Redesigning a minibinder against an SseB family protein

The target is an SseB family protein from Nocardia, possibly a single domain of it.

Target sequence: MGDEDGVARFRSEVAAFYAGFGQSELLVSAFRDAVLFVPLTGDDRIFTSEVGGVHWICAFTSVEELAAYWQRRGAVTPPREYRYHTLRGDRLAEYAAGRAKPTGVMVDAVGTTPMAFPPAIQEDQKGTATVGVV

Starting binder sequence: NKKKKWKKIIEKIENGELDPKEFRKVFKDILKHFKKDLSEDELRFLRYFFEFAMVIKEAEDEDEDEDDEDIRNEILRALARQIAAFIKNVFGKQ

Predicted starting complex, target first:
Amino acid sequence: MGDEDGVARFRSEVAAFYAGFGQSELLVSAFRDAVLFVPLTGDDRIFTSEVGGVHWICAFTSVEELAAYWQRRGAVTPPREYRYHTLRGDRLAEYAAGRAKPTGVMVDAVGTTPMAFPPAIQEDQKGTATVGVV
Amino acid sequence: NKKKKWKKIIEKIENGELDPKEFRKVFKDILKHFKKDLSEDELRFLRYFFEFAMVIKEAEDEDEDEDDEDIRNEILRALARQIAAFIKNVFGKQ
Repeated sequence: MGDEDGVARFRSEVAAFYAGFGQSELLVSAFRDAVLFVPLTGDDRIFTSEVGGVHWICAFTSVEELAAYWQRRGAVTPPREYRYHTLRGDRLAEYAAGRAKPTGVMVDAVGTTPMAFPPAIQEDQKGTATVGVV
Repeated sequence: NKKKKWKKIIEKIENGELDPKEFRKVFKDILKHFKKDLSEDELRFLRYFFEFAMVIKEAEDEDEDEDDEDIRNEILRALARQIAAFIKNVFGKQ
């Protein structure tokens, strides 16, 4: 029972955010603790998309959200056949921060409550802020 | 009244109907009226969302890759919805 729903707190914080009473610190903490589905390329690397000079890792709270994303992109692969890895948000944030290019994380991009974590802004960034993937 | 004005602005943001100049004006208006009510972290969070929304919006003319078109639009939608929710929260605090 304990960790089987590794995204429950994250979903709750996202819902609170969209309802107008979320707290950014709790949202970022919940993201870092969430276990997310992360799609892989055919070479088993983390899939990214470049948009506006920023690279985006698309992560998902469920296989259904991942499947909806790939279907939007024209894929016809059955949901359980999608290549993915499960990663905690803190590992994903660490991976994004280590990339040479600005990299953000987008969770549930085609869902009803998507949540973007843009890369840290370099200018005057202390690295302890609760904003973005730091 | 002010609540109706901001509701219309929120709808425009959610529908992607604001250009970068309008986004900048909305950000400045929020700062003008609510800066004292926002923590430093909230201001950085808000600025972060606005900056990336503007960058992505302006980039849509530069690079037209069909593989990324829907992703760009969904990221922009997500940032817009997050900004709209944040404005709604700020008005709810008043």

All structures and effects on binding described here are computed predictions, not measurements.

Q: What happens with N89K, in the binder's helix 4?

A: Predicted affinity increases. N89 rests against target G20 and hydrogen bonds to its backbone. Lysine stays against G20 but bonds to the backbone of target G22 instead, so its longer reach may suit the exposed backbone of this loop. The variant becomes the working design.

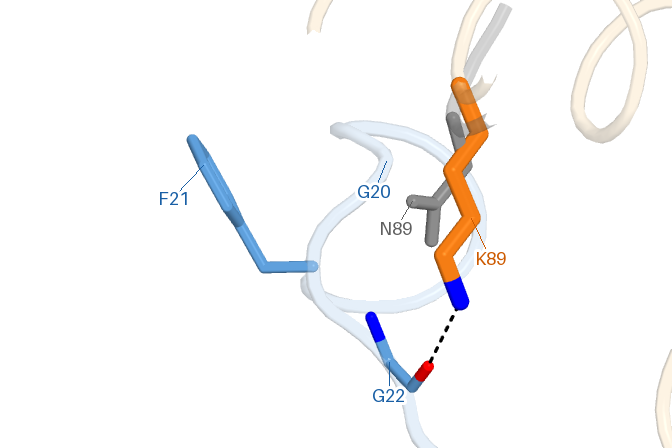
N89K beside target G20, F21 and G22, with the old side chain gray, the new one orange and target residues blue. Here and below, any dashes link polar atoms that lie close in one sampled model; some don't hold up in repeat predictions, and the text doesn't count them.

Q: How does the binder respond to A59R in helix 3, with L79K and R81Q in helix 4?

A: It ranks far lower, and the complex cannot be modelled reliably. In the working design, A59 grazes target G52, L79 meets target A116, and R81 touches target Y18 and bonds to the T112 backbone. Burying a charge in place of L79 is a plausible cost, but the three effects cannot be separated.

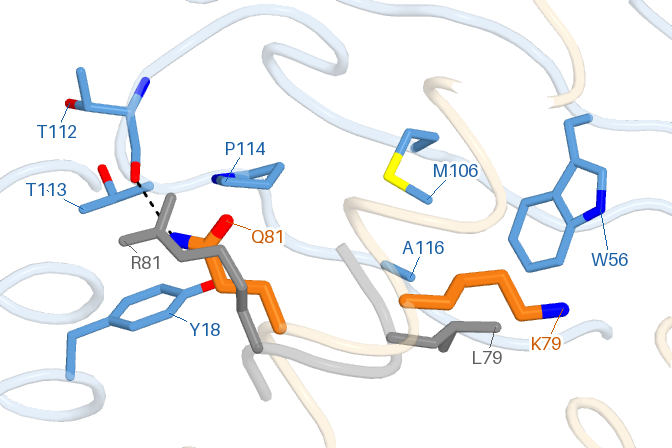
R81Q and L79K near target Y18, W56, M106, T112 and A116.

Q: What about reversing a charge in helix 3 with R47E?

A: Predicted affinity decreases. Neither arginine nor glutamate keeps a steady contact with the target. Binder Y48, next door, loses its hydrogen bond to the backbone of target I121, so the effect may be indirect and depend on the neighboring residues. R47 stays.

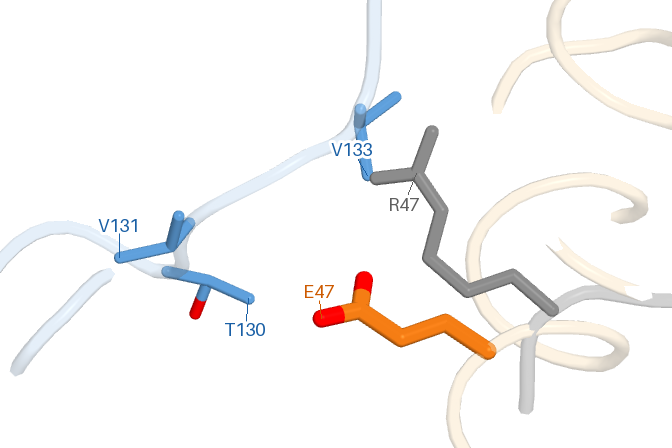
R47E with target T130, V131 and V133.

Q: How do Y48L, F52A and E62K, all in helix 3, fare together?

A: The variant ranks far higher. Y48 touched and hydrogen bonded to target I121, whereas leucine lies against target A120, G132 and V133. F52 covered target V54, P118, P119 and I121, while alanine keeps only P118. Position 62 has no lasting contact either way.

Elsewhere, binder I75 leaves target V51, but binder F45 gains target V133, V55 gains target I121 and D67 gains target V51. Removing the aromatic rings may let the helix settle more comfortably, though no substitution can take the credit alone. All three enter the working design.

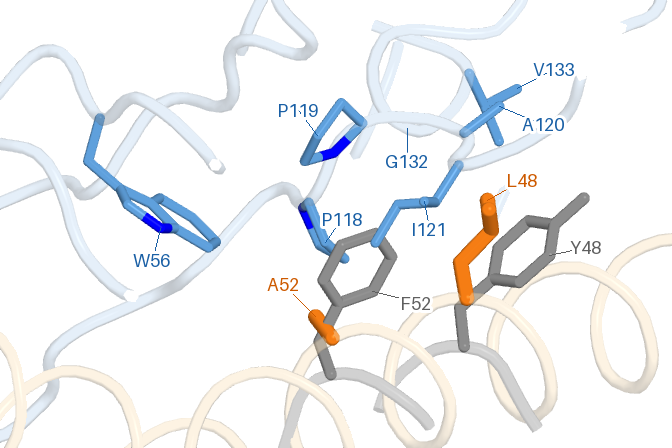
Y48L and F52A among target P118, P119, A120, I121, G132 and V133.

Q: What comes of I56L in helix 3, with I71L and R72K in helix 4?

A: Predicted affinity is essentially unchanged. Binder positions 56 and 72 both keep touching target V51, as might be expected of such similar side chains. L71 retains target C58 and trades S49 and Y69 for V51, while binder D68 loses its hydrogen bond to target S49. Gains and losses may cancel, and the set is not kept.

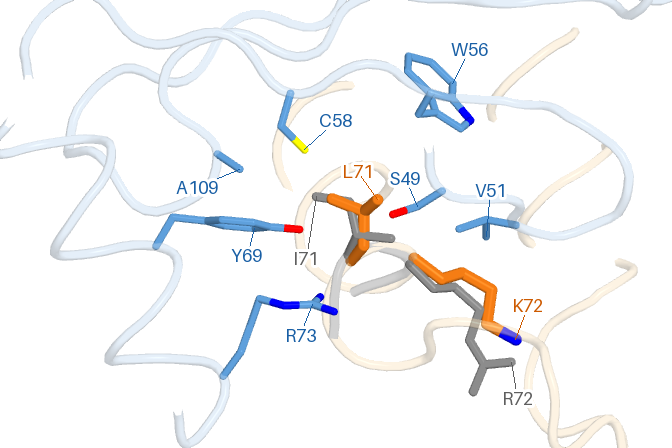
I71L and R72K near target S49, V51, C58 and Y69.

Q: And E51F on its own, in helix 3?

A: Predicted affinity decreases sharply. Glutamate only brushed target I121, while phenylalanine spreads over target V54, P118, P119 and I121, the patch that binder F52 once covered. The binder shifts, with F45, L48 and F49 losing target V133, G132 and F17 respectively. The ring seems to win its contacts at the expense of the existing fit.

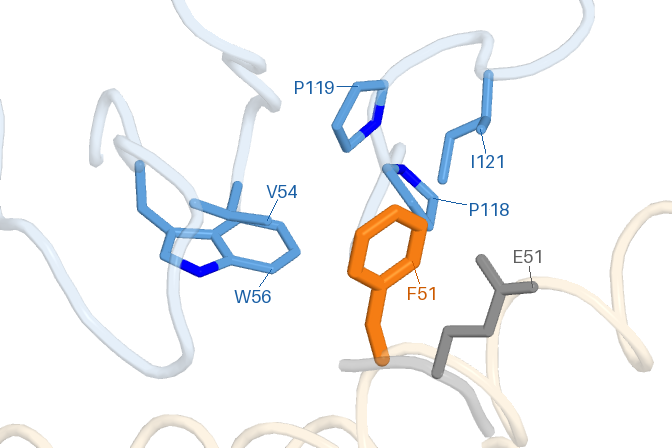
E51F near target V54, P118, P119 and I121, with the old binder laid onto the new pose.

Q: Where do V55G and I56V in helix 3, plus L79F in helix 4, leave the design?

A: It ranks much lower. V55 lay against target G52 and I121, but glycine hardly reaches G52. V56 still meets target V51, and F79 adds target W56 to its A116 contact. Binder F45, F49 and A52 lose target V133, F17 and P118 respectively. Glycine may loosen the helix, or the ring may crowd the interface; this variant cannot tell us which.

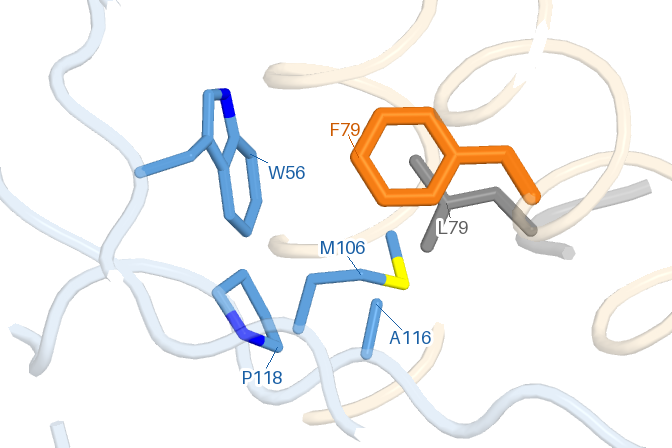
L79F beside target W56, M106, A116 and P118.

Q: What is the effect of L48V and R81Y, with D67N in the loop between helices 3 and 4?

A: Predicted affinity decreases. The shorter V48 touches target P118 in place of A120, G132 and V133. Y81 keeps target Y18 and exchanges the T112 hydrogen bond for contact with P114. N67 lets go of target V51 and the G52 backbone, and binder D68 loses its hydrogen bonds to target S49 and E50. The detached loop is a reasonable suspect, though it is not tested alone.

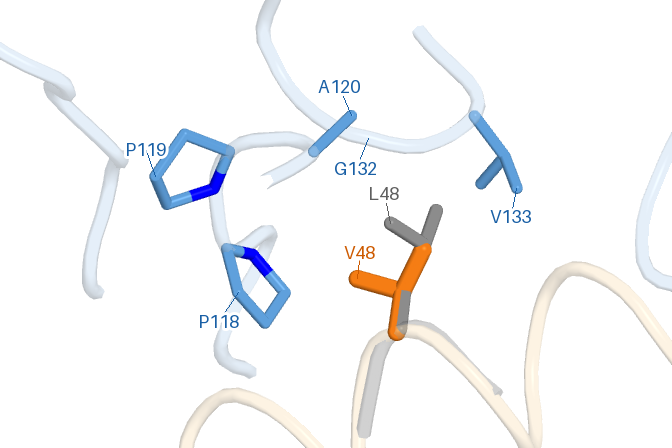
L48V with target P118, A120, G132 and V133.

Q: What do I56M, I75L and Q82W do in combination?

A: The design ranks far lower, with no trustworthy placement on the target. I56 had touched target V51, and I75 target W56 and M106. Q82 had nestled among target F17, Y18, M115 and A116, bonding to the A116 backbone. Tryptophan may be too bulky to reproduce that arrangement, but the other two substitutions could also contribute.

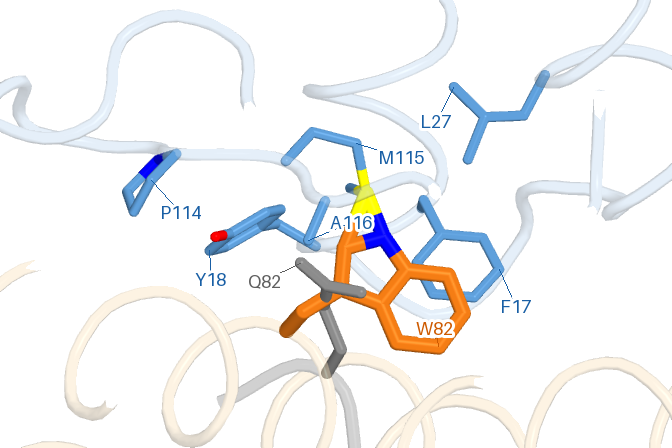
Q82W among target F17, Y18, M115 and A116.

Q: How does R81M fare alone?

A: The ranking holds about level. Methionine keeps target Y18 and adds P114, but cannot make arginine's hydrogen bond to the T112 backbone. Binder D68 also loses target S49. Nonpolar contact appears able to stand in for the hydrogen bond at position 81. The working design stays as it is.

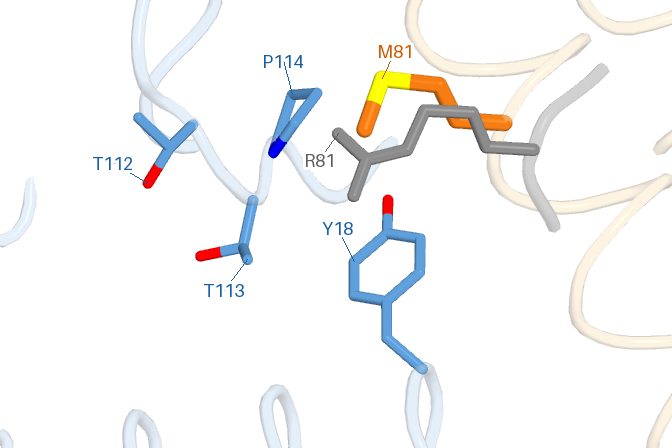
R81M near target Y18, T112 and P114.

Q: What follows from I56P in helix 3?

A: Predicted affinity decreases steeply. Isoleucine's contact with target V51 disappears, the binder shifts, and its F45 comes away from target S24, V28 and V133. Proline lacks the backbone NH that a helix uses for hydrogen bonding, so a distorted helix could explain losses so far from the substitution.

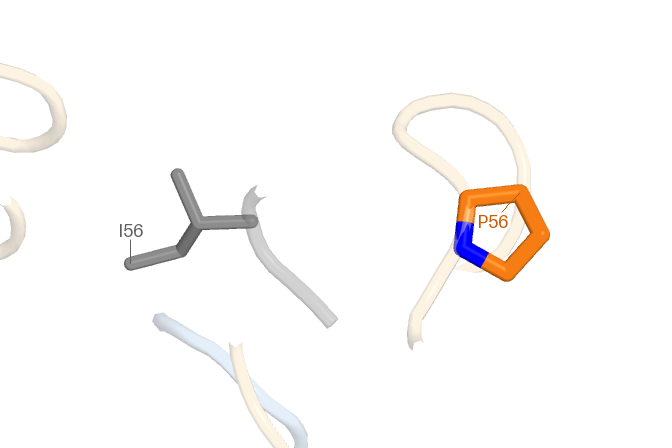
I56P with the old binder laid onto the new pose and no target residue close enough to draw.

Q: What happens when helix 3 carries L48F?

A: This variant ranks lower. Leucine sat against target A120, G132 and V133, whereas the ring turns toward target V54, W56, P118 and P119. Binder F45 also moves, from target S24, V28 and V133 to F117 and P118. Leucine's size and shape seem better matched to this spot, and it stays.

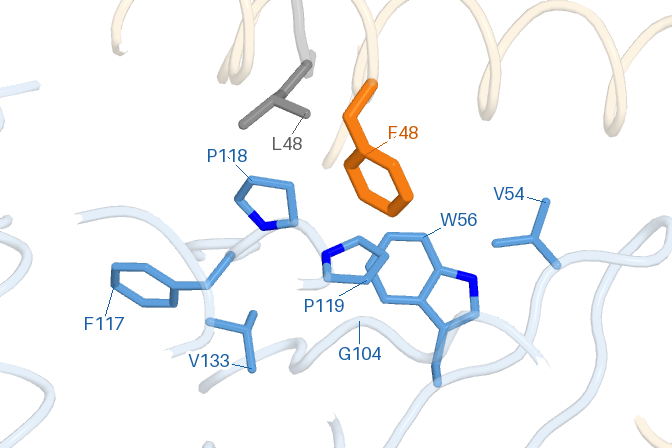
L48F near target V54, W56, P118, P119 and V133.

Q: How about E42I in helix 3, with R72E and A78S in helix 4?

A: Predicted affinity decreases greatly, and the binder's position becomes too uncertain to read contacts from. Previously E42 skimmed target S24, binder R72 leaned on target V51, and A78 fitted against target M106 and P114. Serine brings a hydroxyl to a nonpolar spot, and E72 adds negative charge near an already acidic binder loop. Either might be costly.

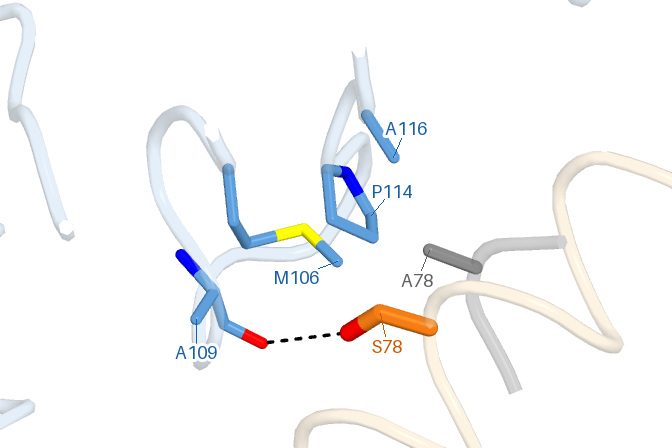
A78S beside target M106, A109, P114 and A116.

Q: What results from R44Y and F49L in helix 3, with A78H in helix 4?

A: The variant ranks far lower. Position 44 goes from grazing target V133 to touching V134, and L49 keeps target P118 but loses F17. H78 retains target M106 and P114 and adds a hydrogen bond to the A109 backbone. Meanwhile binder F45 leaves target S24 and V28, and V55 leaves target G52. Histidine may need more room than this site offers, but the contacts do not settle the cause.

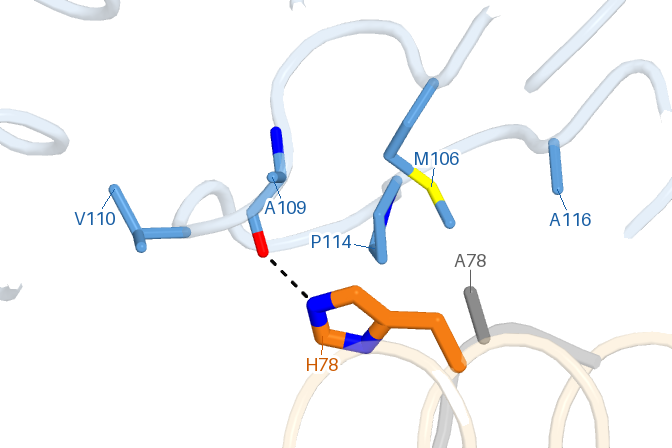
A78H with target M106, A109, V110 and P114.

Q: How do F49I, I71L and R81M work together?

A: Predicted affinity increases. I49 holds target P118 and gives up F17. L71 swaps target S49 for V51 while keeping C58 and Y69, and M81 again trades the T112 hydrogen bond for target P114. Binder F45 gains target L27 and F117 and L48 gains P118, though a few contacts go, including binder L79 with target A116.

R81M was neutral alone, as was an earlier set containing I71L. That hints at F49I making room for its neighbors, but the benefit may need the combination. All three join the working design.

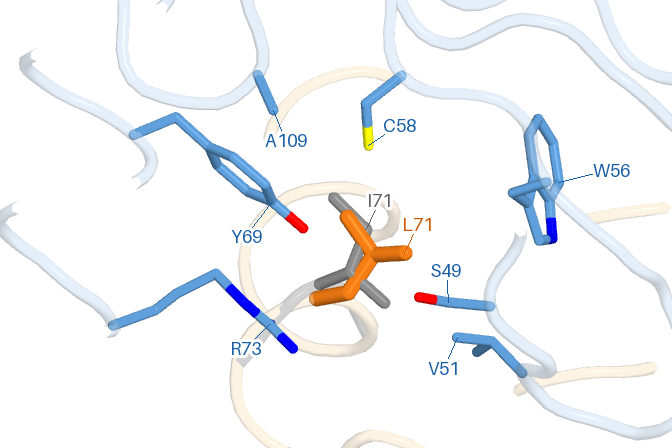
I71L near target S49, V51, C58 and Y69.

Q: What does R47E do in this new setting?

A: The ranking scarcely moves. Again, neither side chain has a lasting contact with the target. The Y48 hydrogen bond that was lost the first time left with the tyrosine itself, which may be why the same substitution now costs nothing apparent. It is not adopted.

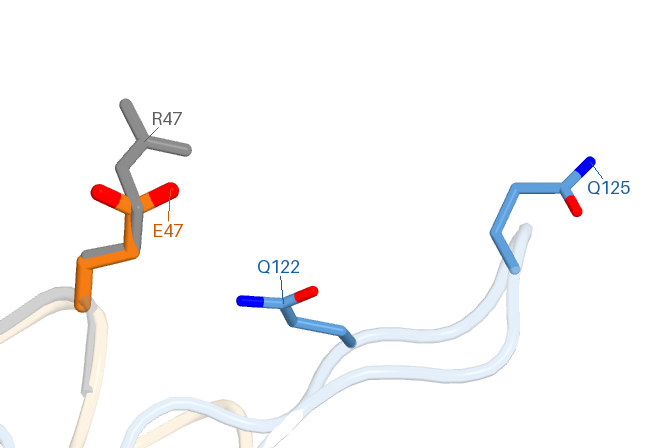
R47E with target Q122 and Q125.

Q: What about D41T and E51Y in helix 3, with the reversion M81R?

A: Predicted affinity stays about the same. T41 removes a negative charge close to target E25 and touches both S24 and E25. R81 recovers its bond to target T112 and loses P114. Y51, where glutamate had no steady contact, reaches only target I121, without spreading over the neighboring patch as F51 did. A ring here is thus not always harmful, at least in this company. The working design is unchanged.

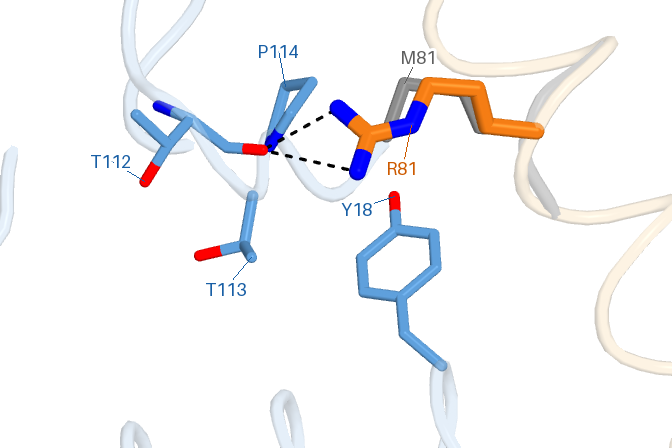
M81R near target Y18, T112 and P114.

Q: How does the binder take D67E and D68F in the loop, with R72M in helix 4?

A: It ranks lower. D67 touched target V51 and bonded to the G52 backbone, while glutamate instead forms a salt bridge with target R73. D68 had that salt bridge, a hydrogen bond to target S49 and a backbone pairing with target E50; phenylalanine merely skims E50. M72 keeps target V51, and binder L71 loses target C58. Dismantling the loop's polar network is the likeliest cost.

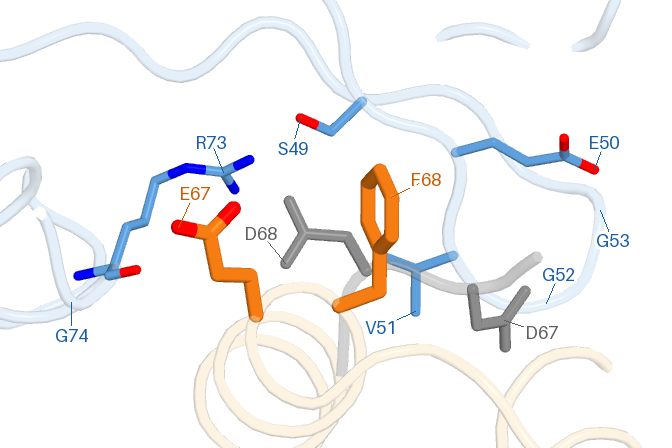
D68F and D67E near target S49, E50, V51, G52 and R73.

The best design overall carries Y48L, F49I, F52A, E62K, I71L, R81M and N89K. It ranks far higher than the start, and its interface is predicted with confidence.

Final binder sequence: NKKKKWKKIIEKIENGELDPKEFRKVFKDILKHFKKDLSEDELRFLRLIFEAAMVIKEAEDKDEDEDDEDLRNEILRALAMQIAAFIKKVFGKQ

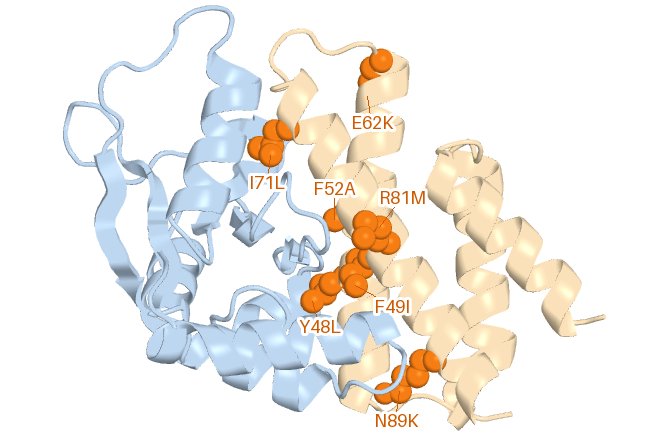
The final complex, with the target pale blue, the binder pale orange and side chains that differ from the start shown as orange spheres.

What does this target want from a binder? Along helix 3, the predictions favor modest nonpolar side chains facing the target's P118 to I121 loop: leucine at 48, isoleucine at 49, alanine at 52 and valine at 55. Binder F45 supplies an aromatic ring against target L27, F117 and V133, and I56 meets target V51. In the connecting loop, the favored designs keep aspartates at 67 and 68, which hydrogen bond along the target's S49 to G52 stretch.

On helix 4, they keep aliphatic residues at 71 and 75 around target V51, W56 and M106, a small A78 against target M106 and P114, and Q82 bonded to the target A116 backbone. Position 81 accepts methionine or arginine beside target Y18, and lysine is preferred to asparagine at 89. Many of these preferences rest on grouped substitutions, so they are less certain individually.

The predictions argue against phenylalanine at 48 or 51 and proline at 56. More tentatively, they disfavor glycine at 55, polar or bulky replacements at 78 and 79, tryptophan at 82 and changes to the loop aspartates. Extra contacts at one position are a poor bargain when they disturb the fit of the rest of the binder.